The site on this target, a helix-turn-helix transcriptional regulator from the Terrabacteria group (possibly just one domain of it), mixes two kinds of chemistry. Nonpolar side chains from helices, strands and loops lie among charged residues and backbone polar groups. A binder, here a nanobody, has to cover the greasy surface without stranding polar atoms away from water. The structures and binding outcomes that follow are all predictions, with no experiment behind them.

Target sequence: MTLNLNVEYLREILNTRGWSERQFALKTGLSSSTVSRILNKKRGVGAKTLLAIREALKDIPLEKLFFIN

Starting nanobody: QVQLQESGGGLVQAGGSLRLSCAASRSISSFFATNWYRQPPGMQRELVATIKRDGSTNYADSVKGRFTISRDRARNTVYLQMNSLKPEDTGVYYCNALFIDFGRAELNWYWGQGTQVTVSS

Structure prediction before any mutation:
């Protein structure tokens, strides 16, 4: 059992807010290449990365942003 | 550090009921999810029920309609009410919780020690 990122919902949030991948990278402290790979589901997402995303999106209910498999 | 302690297991006849308790050393409002697993004799551990932080619940098909997961935030305890028990429900029952501490960058699963449930025919 693992904690996972809802990538489709994250894309909706970024689109609704008008945030580029670069702007999201700055907000999370992640590299732009890491953000791009996450959004295109090219790699798994580790705990530290999940926590960085959560910290940048404190206003989003945890249960909408993440799920357990 | 989170500690989980199960209780309420025992021997019961088929058709009977038991209520399991999972007492937590920290506020259960801090858990993203709390689960009950069971391990039947000689078999793999399997998920039985989940209660999430928002209160939503999920159950394994084999226990739907018979088992109910609930919580009491004041007592920091999660419960599993097991009704209409069958011999197939025999096993060790574990509670398990996902705790997330964003301030400390901690994301950990915690397990209880288990409680034995034996259902005789």
């Amino acid at each position: 059992m693992t904690l996972n990122l809802n990538v489709e919902y994250l894309r909706e949030i970024l689109n609704t807010r008008g945030w580029s991948e670069r702007q999201f990278a700055l907000k999370t402290g992640l590299s732009s290449s890491t953000v791009s790979r996450i959004l295109n589901k090219k790699r798994g997402v580790g705990a530290k990365t999940l926590l960085a995303i959560r910290e940048a999106l404190k206003d989003i209910p945890l249960e909408k942003l993440f799920f357990i498999n | 550090q989170v500690q989980l302690q199960e209780s309420g297991g025992g021997l019961v006849q088929a058709g009977g009921s038991l209520r399991l308790s999972c007492a937590a050393s920290r506020s259960i409002s801090s858990f993203f999810a709390t689960n009950w697993y069971r391990q039947p004799p000689g078999m793999q551990r399997e998920l039985v029920a989940t209660i999430k932080r928002d209160g939503s619940t999920n159950y394994a098909d084999s226990v739907k309609g018979r088992f109910t997961i609930s919580r009491d935030r004041a007592r920091n305890t999660v419960y599993l009410q097991m009704n209409s028990l069958k011999p197939e429900d025999t096993g060790v029952y574990y509670c398990n919780a996902l705790f997330i501490d964003f301030g400390r960058a901690e994301l950990n699963w915690y397990w209880g020690q288990g409680t034995q449930v034996t259902v005789s025919s």

Residues are numbered sequentially along each chain, not by an antibody scheme. All mutations are in the nanobody and are made on the best design so far.

## Design 1: A33G

A33G removes the methyl group of a CDR1 alanine that only grazes the target's I68. The mutation is computed to be unfavorable, and no reliable pose emerges. So faint a contact hardly explains the result, though glycine may loosen the loop in this setting. The starting design stays.

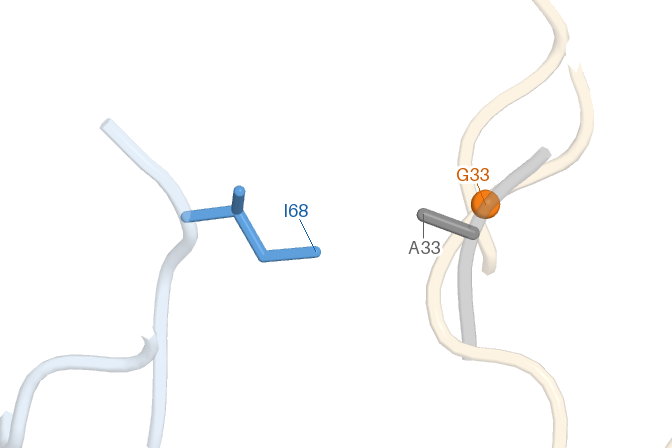
A33G beside target I68, with the old side chain in gray, the new one in orange and target residues in blue. These views use one predicted model apiece and draw its polar contacts as dashes; the discussion ignores those that don't recur across predictions.

## Design 2: L98S and F102L

Both mutations are in CDR3, where L98 rests on the target's L3, and F102 on its L51, R54 and L62. The calculation disfavors the pair and leaves the binding mode uncertain. Each gives up nonpolar surface, a plausible cost, but their effects cannot be separated.

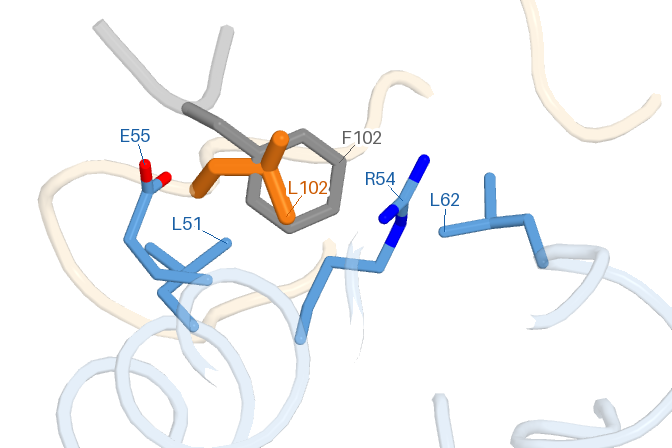
F102L with target L51, R54, E55 and L62, the variant overlaid on the earlier design's pose.

## Design 3: L107F

L107F puts an aromatic ring in place of a CDR3 leucine that contacts the target's L3 and A47. This design is expected to be a weaker binder, and its placement is doubtful. A rigid ring may be too bulky for the space beside the helix carrying A47.

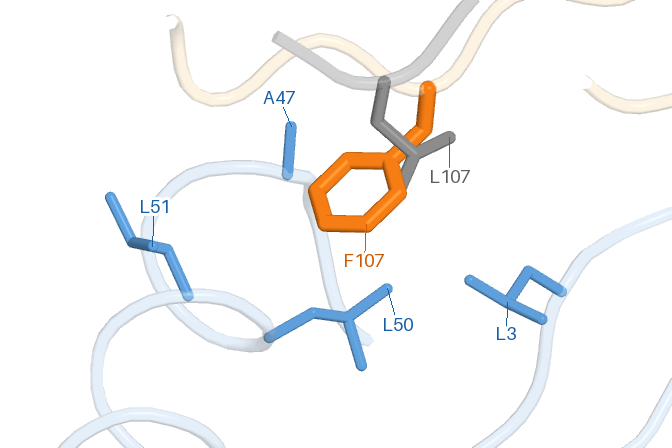
L107F with target L3, A47, L50 and L51.

## Design 4: L107I

L107I keeps the size of that same leucine, lying against target L3 and A47, but moves its branch nearer the backbone. The calculation favors it, and it becomes the best design so far.

I107 sits on the target's G46 and A47, letting go of L3. Elsewhere, the nanobody's K52 now meets target E63 and hydrogen-bonds to its backbone. Nanobody N35 and L47 leave target M1, and L47 picks up target I68. The benefit may come from this wider resettling as much as from isoleucine itself.

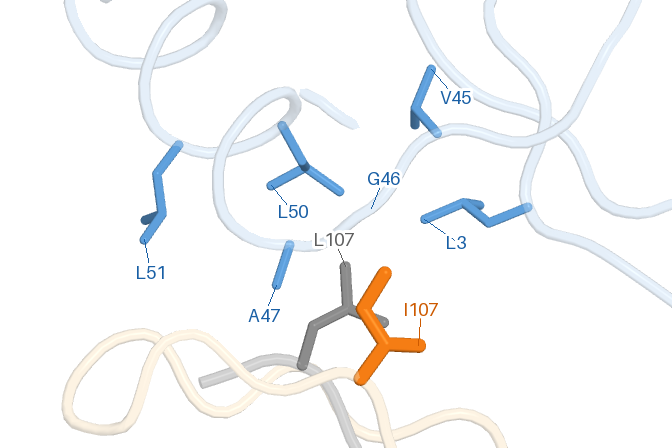
L107I with target L3, V45, G46, A47, L50 and L51.

## Design 5: L98T

L98 now lies against both L3 and I68 of the target, and L98T makes it shorter and partly polar. The change is computed to be strongly unfavorable, with no dependable pose. Threonine probably cannot span the two aliphatic side chains, which also offer its hydroxyl no partner.

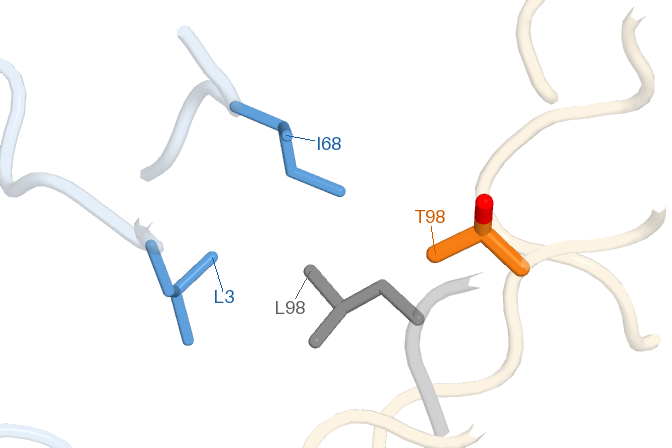
L98T with target L3 and I68.

## Design 6: I100Y and I107R

Two CDR3 isoleucines change together: I100, which contacts target L50, and I107, on target G46 and A47. A much weaker binder is expected, and the complex cannot be modelled with confidence. Either a large phenol or a positive charge could be awkward on this nonpolar patch, and the pair does not tell us which matters.

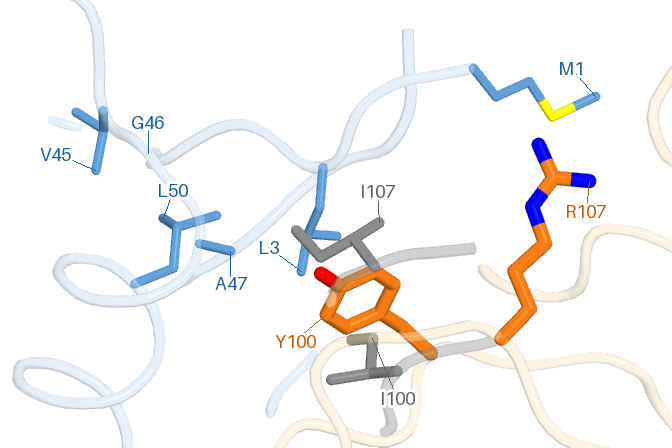
I100Y and I107R with target M1, L3, G46, A47 and L50.

## Design 7: W109Y

W109Y shrinks a CDR3 ring that covers the target's M1, T2, L3 and I68. The mutation is disfavored by the calculation, and the pose is uncertain. Tryptophan's broad face probably bridges the target's N terminus and C-terminal strand more fully than tyrosine can.

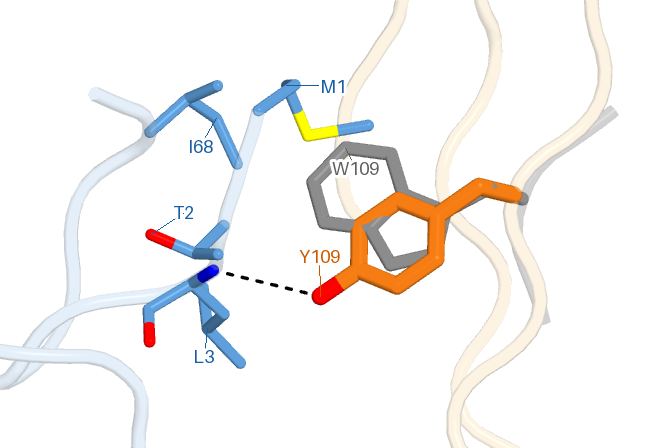
W109Y with target M1, T2, L3 and I68.

## Design 8: K52L

In CDR2, K52 lies along target E63 and hydrogen-bonds to the backbone of E63 and F66. K52L takes away its charged amine. Predicted binding is essentially unchanged, so the lysine is kept.

L52 still contacts E63, and nanobody A33 settles onto target I68. The lost hydrogen bonds seem to be worth little overall, perhaps because they barely repay the cost of drawing a charged group out of water.

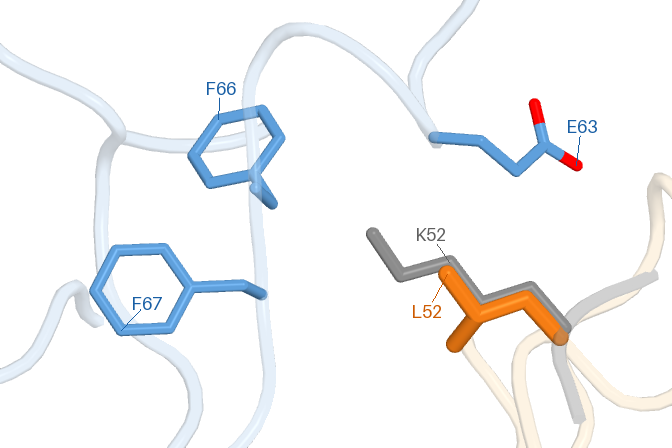
K52L with target E63, F66 and F67.

## Design 9: I100V

I100V trims one carbon from the side chain resting on target L50. This is computed to be unfavorable, and the nanobody finds no convincing position. Valine has much the same chemistry as isoleucine, so the likely problem is reach.

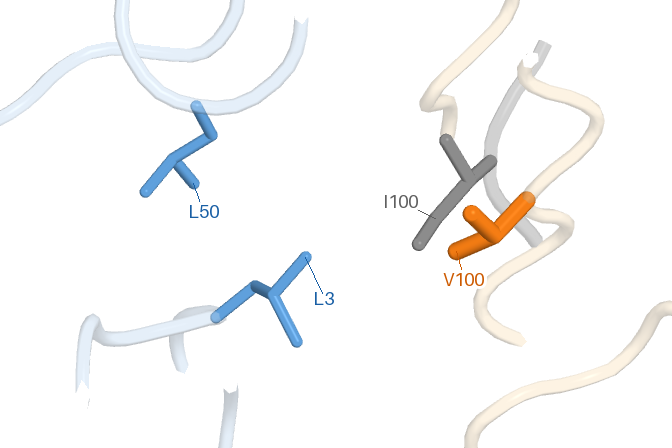
I100V with target L3 and L50.

## Design 10: A105F

A105, in CDR3, only brushes the target's A47 and L51, and A105F adds a ring there. The calculation strongly disfavors it and gives no trustworthy pose. A light contact need not mean a cavity waiting to be filled: the ring may crowd the helix or disturb the nanobody's own loop.

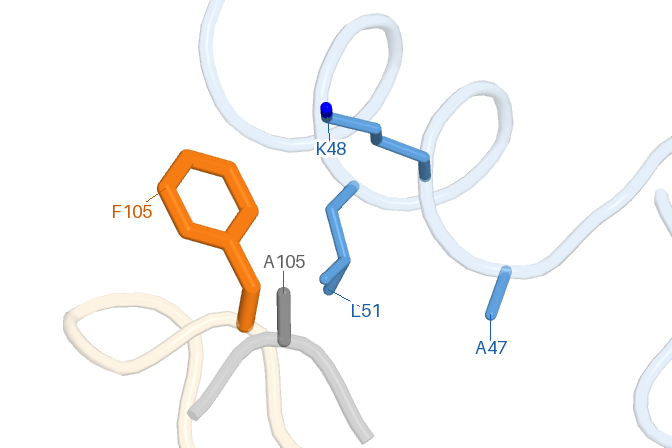
A105F with target A47, K48 and L51.

## Design 11: E106D and I107T

E106D shortens an acidic residue at the fringe of target A47, while I107T puts a hydroxyl on the side chain covering target G46 and A47. Together they are expected to give a far weaker binder, with its orientation unresolved. Lost nonpolar contact at 107 is a reasonable suspect, but the aspartate may contribute too.

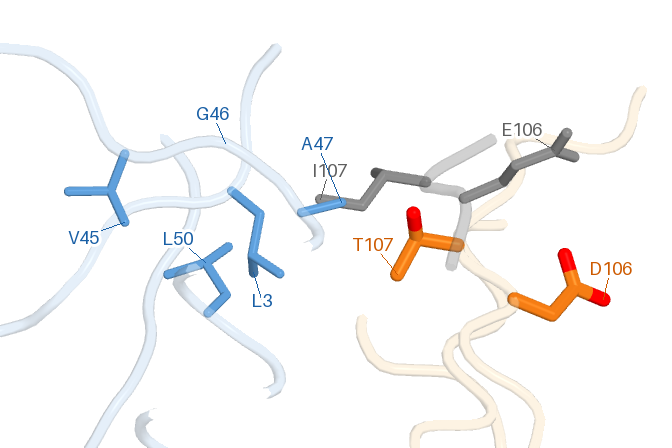
E106D and I107T with target L3, V45, G46, A47 and L50.

## Design 12: L98F

L98F enlarges the leucine against target L3 and I68 while keeping it hydrophobic. The result is computed to be highly unfavorable, and no pose is secure. With threonine also faring badly, this position appears to need leucine's size and shape as well as its greasiness.

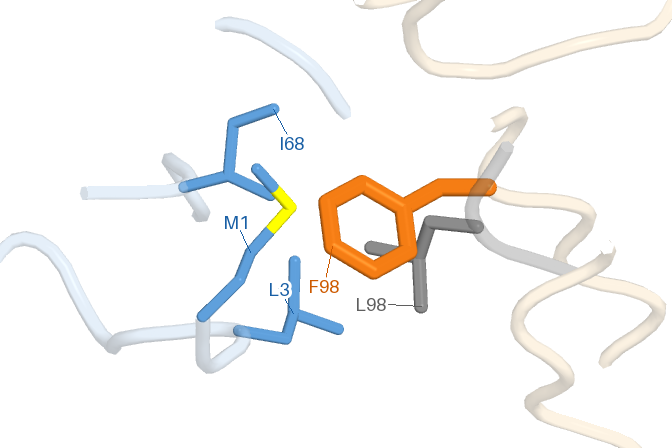
L98F with target M1, L3 and I68.

## Design 13: K52Y

K52Y replaces the lysine that contacts target E63 and bonds to the backbone of E63 and F66. This design is expected to be a stronger binder and takes over as the best so far, carrying I107 with it.

Y52 lies against the target's F67 and hydrogen-bonds to the backbone of I68, while nanobody F32 gains contact with target F66. Tyrosine seems suited to the edge of this strand because it offers both a ring for packing and an uncharged hydrogen-bonding group. Leucine offered neither an aromatic face nor a polar tip.

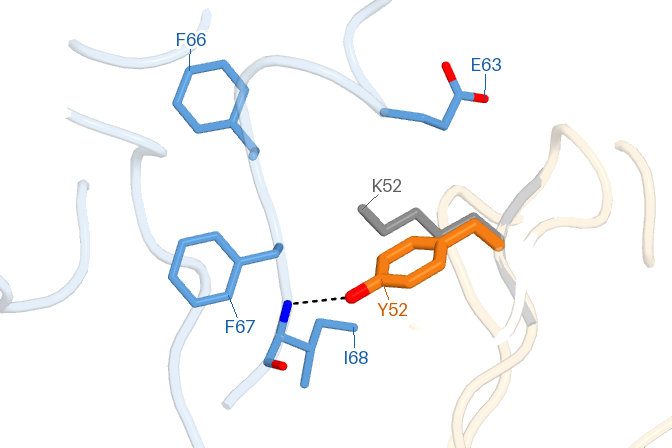
K52Y with target E63, F66, F67 and I68.

## Design 14: Y52A

Y52A cuts back to a methyl group the residue that engages target F67 and the I68 backbone. The calculation disfavors this by a wide margin.

A52 makes only a glancing contact with target E63. Nanobody L47 comes off target I68, and L98 off target L3. An unpromising close approach between nanobody D54 and target E63 also disappears, but evidently does not compensate. A substantial side chain at 52 probably helps seat the rest of the interface.

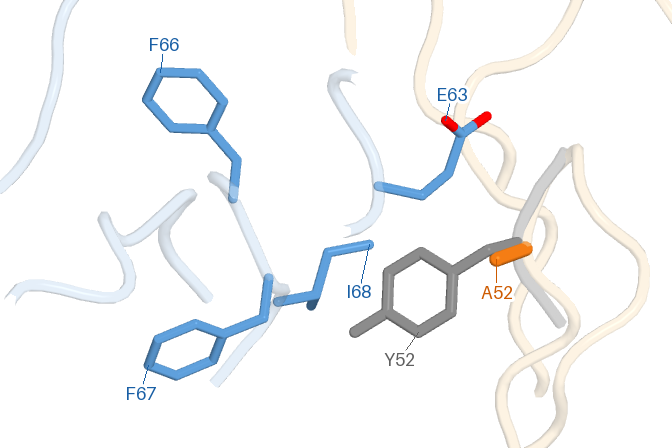
Y52A with target E63, F66, F67 and I68.

## Design 15: F32I and N35S

These mutations shrink two CDR1 residues: F32, which spans target L3, L62, E63 and F66, and N35, which contacts target I68. The combination is computed to be very unfavorable.

I32 retains only F66, S35 scarcely reaches I68, and nanobody I100 loses target L50. Most of the lost packing belonged to the phenylalanine, which suggests that its ring matters, although neither mutation is tested alone.

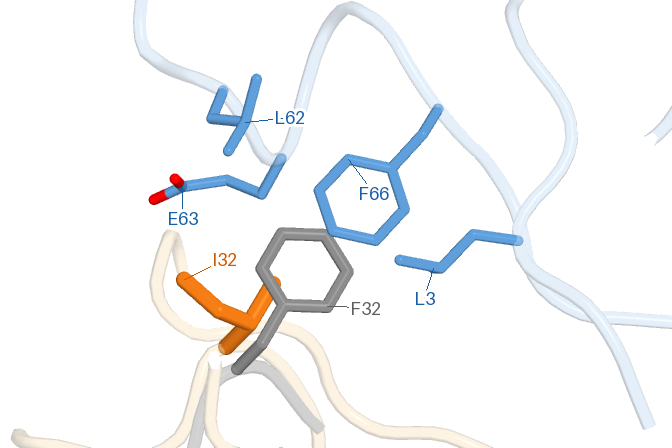
F32I with target L3, L62, E63 and F66.

## Design 16: R53Y

R53, in CDR2, lies against target E63 and forms a salt bridge with it. With R53Y, a much weaker binder is expected, and no well-defined complex is predicted. Tyrosine cannot replace the positive charge, and its loss may be especially costly with the nanobody's acidic D54 also near E63.

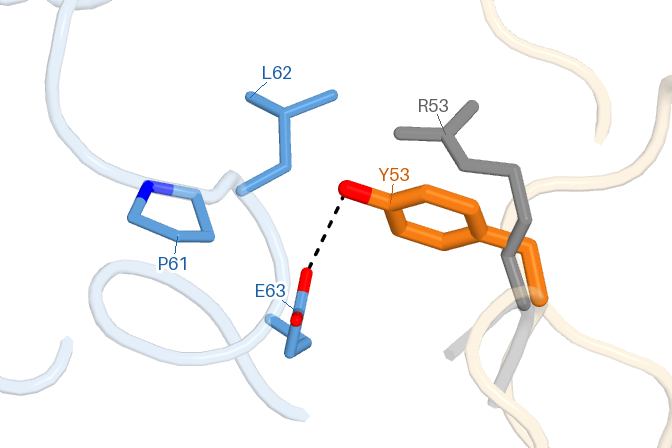
R53Y with target P61, L62 and E63.

## Design 17: A33G and I107L

A33G again removes the methyl that grazes target I68, and I107L restores leucine where isoleucine contacts target G46, A47 and L50. The pair is favored by the calculation and becomes the best design so far, retaining Y52.

L107 keeps G46 and A47 and trades L50 for L3. G33 still only skims I68, but nanobody F32 and Y52 now pack against that target residue as nanobody L47 leaves it. Glycine may let those rings settle closer, though neither mutation can be credited alone. This sequence differs from the disfavored design 1 only by K52Y, so the preferences at 33 and 107 appear to depend on their surroundings.

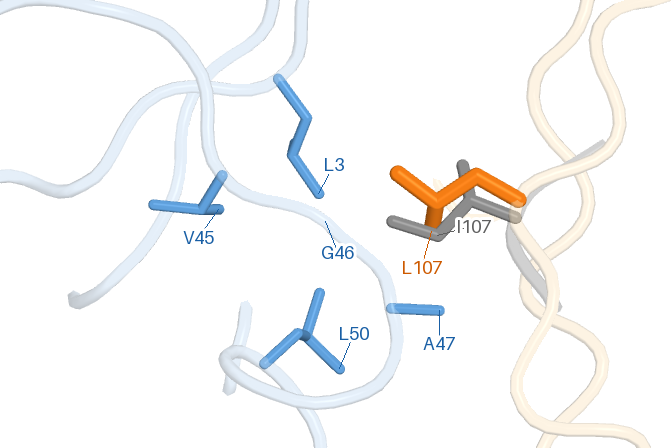
I107L with target L3, V45, G46, A47 and L50.

## Design 18: D54E and F102V

D54E lengthens a CDR2 aspartate that contacts target E63, hydrogen-bonding to it through its own backbone despite their like charges. F102V shrinks the ring lying on the target's L51, R54 and L62. The pair is computed to be strongly unfavorable.

E54 still touches E63, but both the hydrogen bond and the close approach of charges are gone. V102 keeps target L51 and R54 without reaching L62, and nanobody L107 loses target G46. Either the missing bond or the thinner packing could account for the drop.

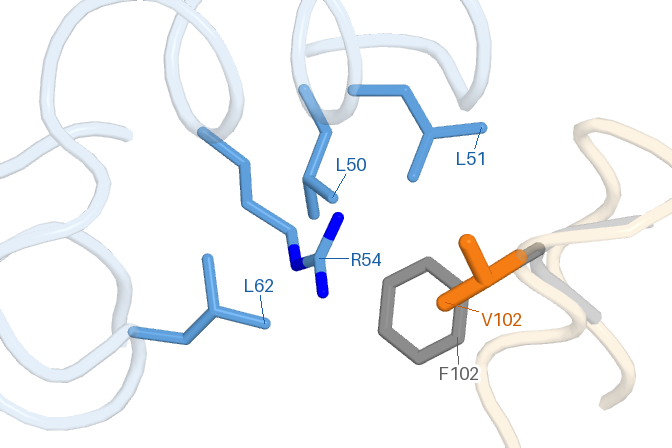
F102V with target L50, L51, R54 and L62.

## The best design and what the target wants

Design 17 is the best overall. It is expected to be a much stronger binder than the starting nanobody, and its interface is predicted with confidence. Because position 107 has returned to leucine, only A33G and K52Y distinguish it from the start.

Final nanobody: QVQLQESGGGLVQAGGSLRLSCAASRSISSFFGTNWYRQPPGMQRELVATIYRDGSTNYADSVKGRFTISRDRARNTVYLQMNSLKPEDTGVYYCNALFIDFGRAELNWYWGQGTQVTVSS

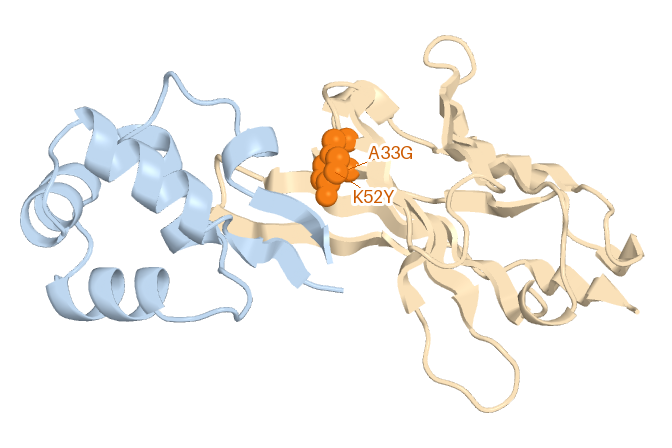
The whole final complex, with the target in pale blue, the nanobody in pale orange and the side chains that differ from the start as orange spheres.

The predictions favor a closely fitted hydrophobic surface centered on the target's L3 and I68. The nanobody's L98 contacts both, F32 extends from them to target L62, E63 and F66, and W109 joins I68 to the target's N terminus, where framework Y37 and W111 also cover M1. On the helical side, they favor isoleucine at 100 against target L50, a small residue at 105, and leucine or isoleucine at 107 over target G46 and A47. The rings at 32 and 102 look worth keeping, although each was changed only alongside another mutation.

At the polar edge, the calculation prefers arginine at 53 to pair with target E63, and tyrosine at 52 to pack on target F67 and I68 while bonding to the backbone. The best design also retains D54 with its backbone hydrogen bond. Glycine at 33 is favored only in the company of Y52 and L107.

The changes the predictions argue against are phenylalanine at 98, 105 or 107, smaller side chains at 98, 100 or 109, alanine at 52, and loss of the charge at 53. Polar residues at 107 also look risky, on the evidence of paired mutations. On this surface, fit appears to count for more than added hydrophobic bulk.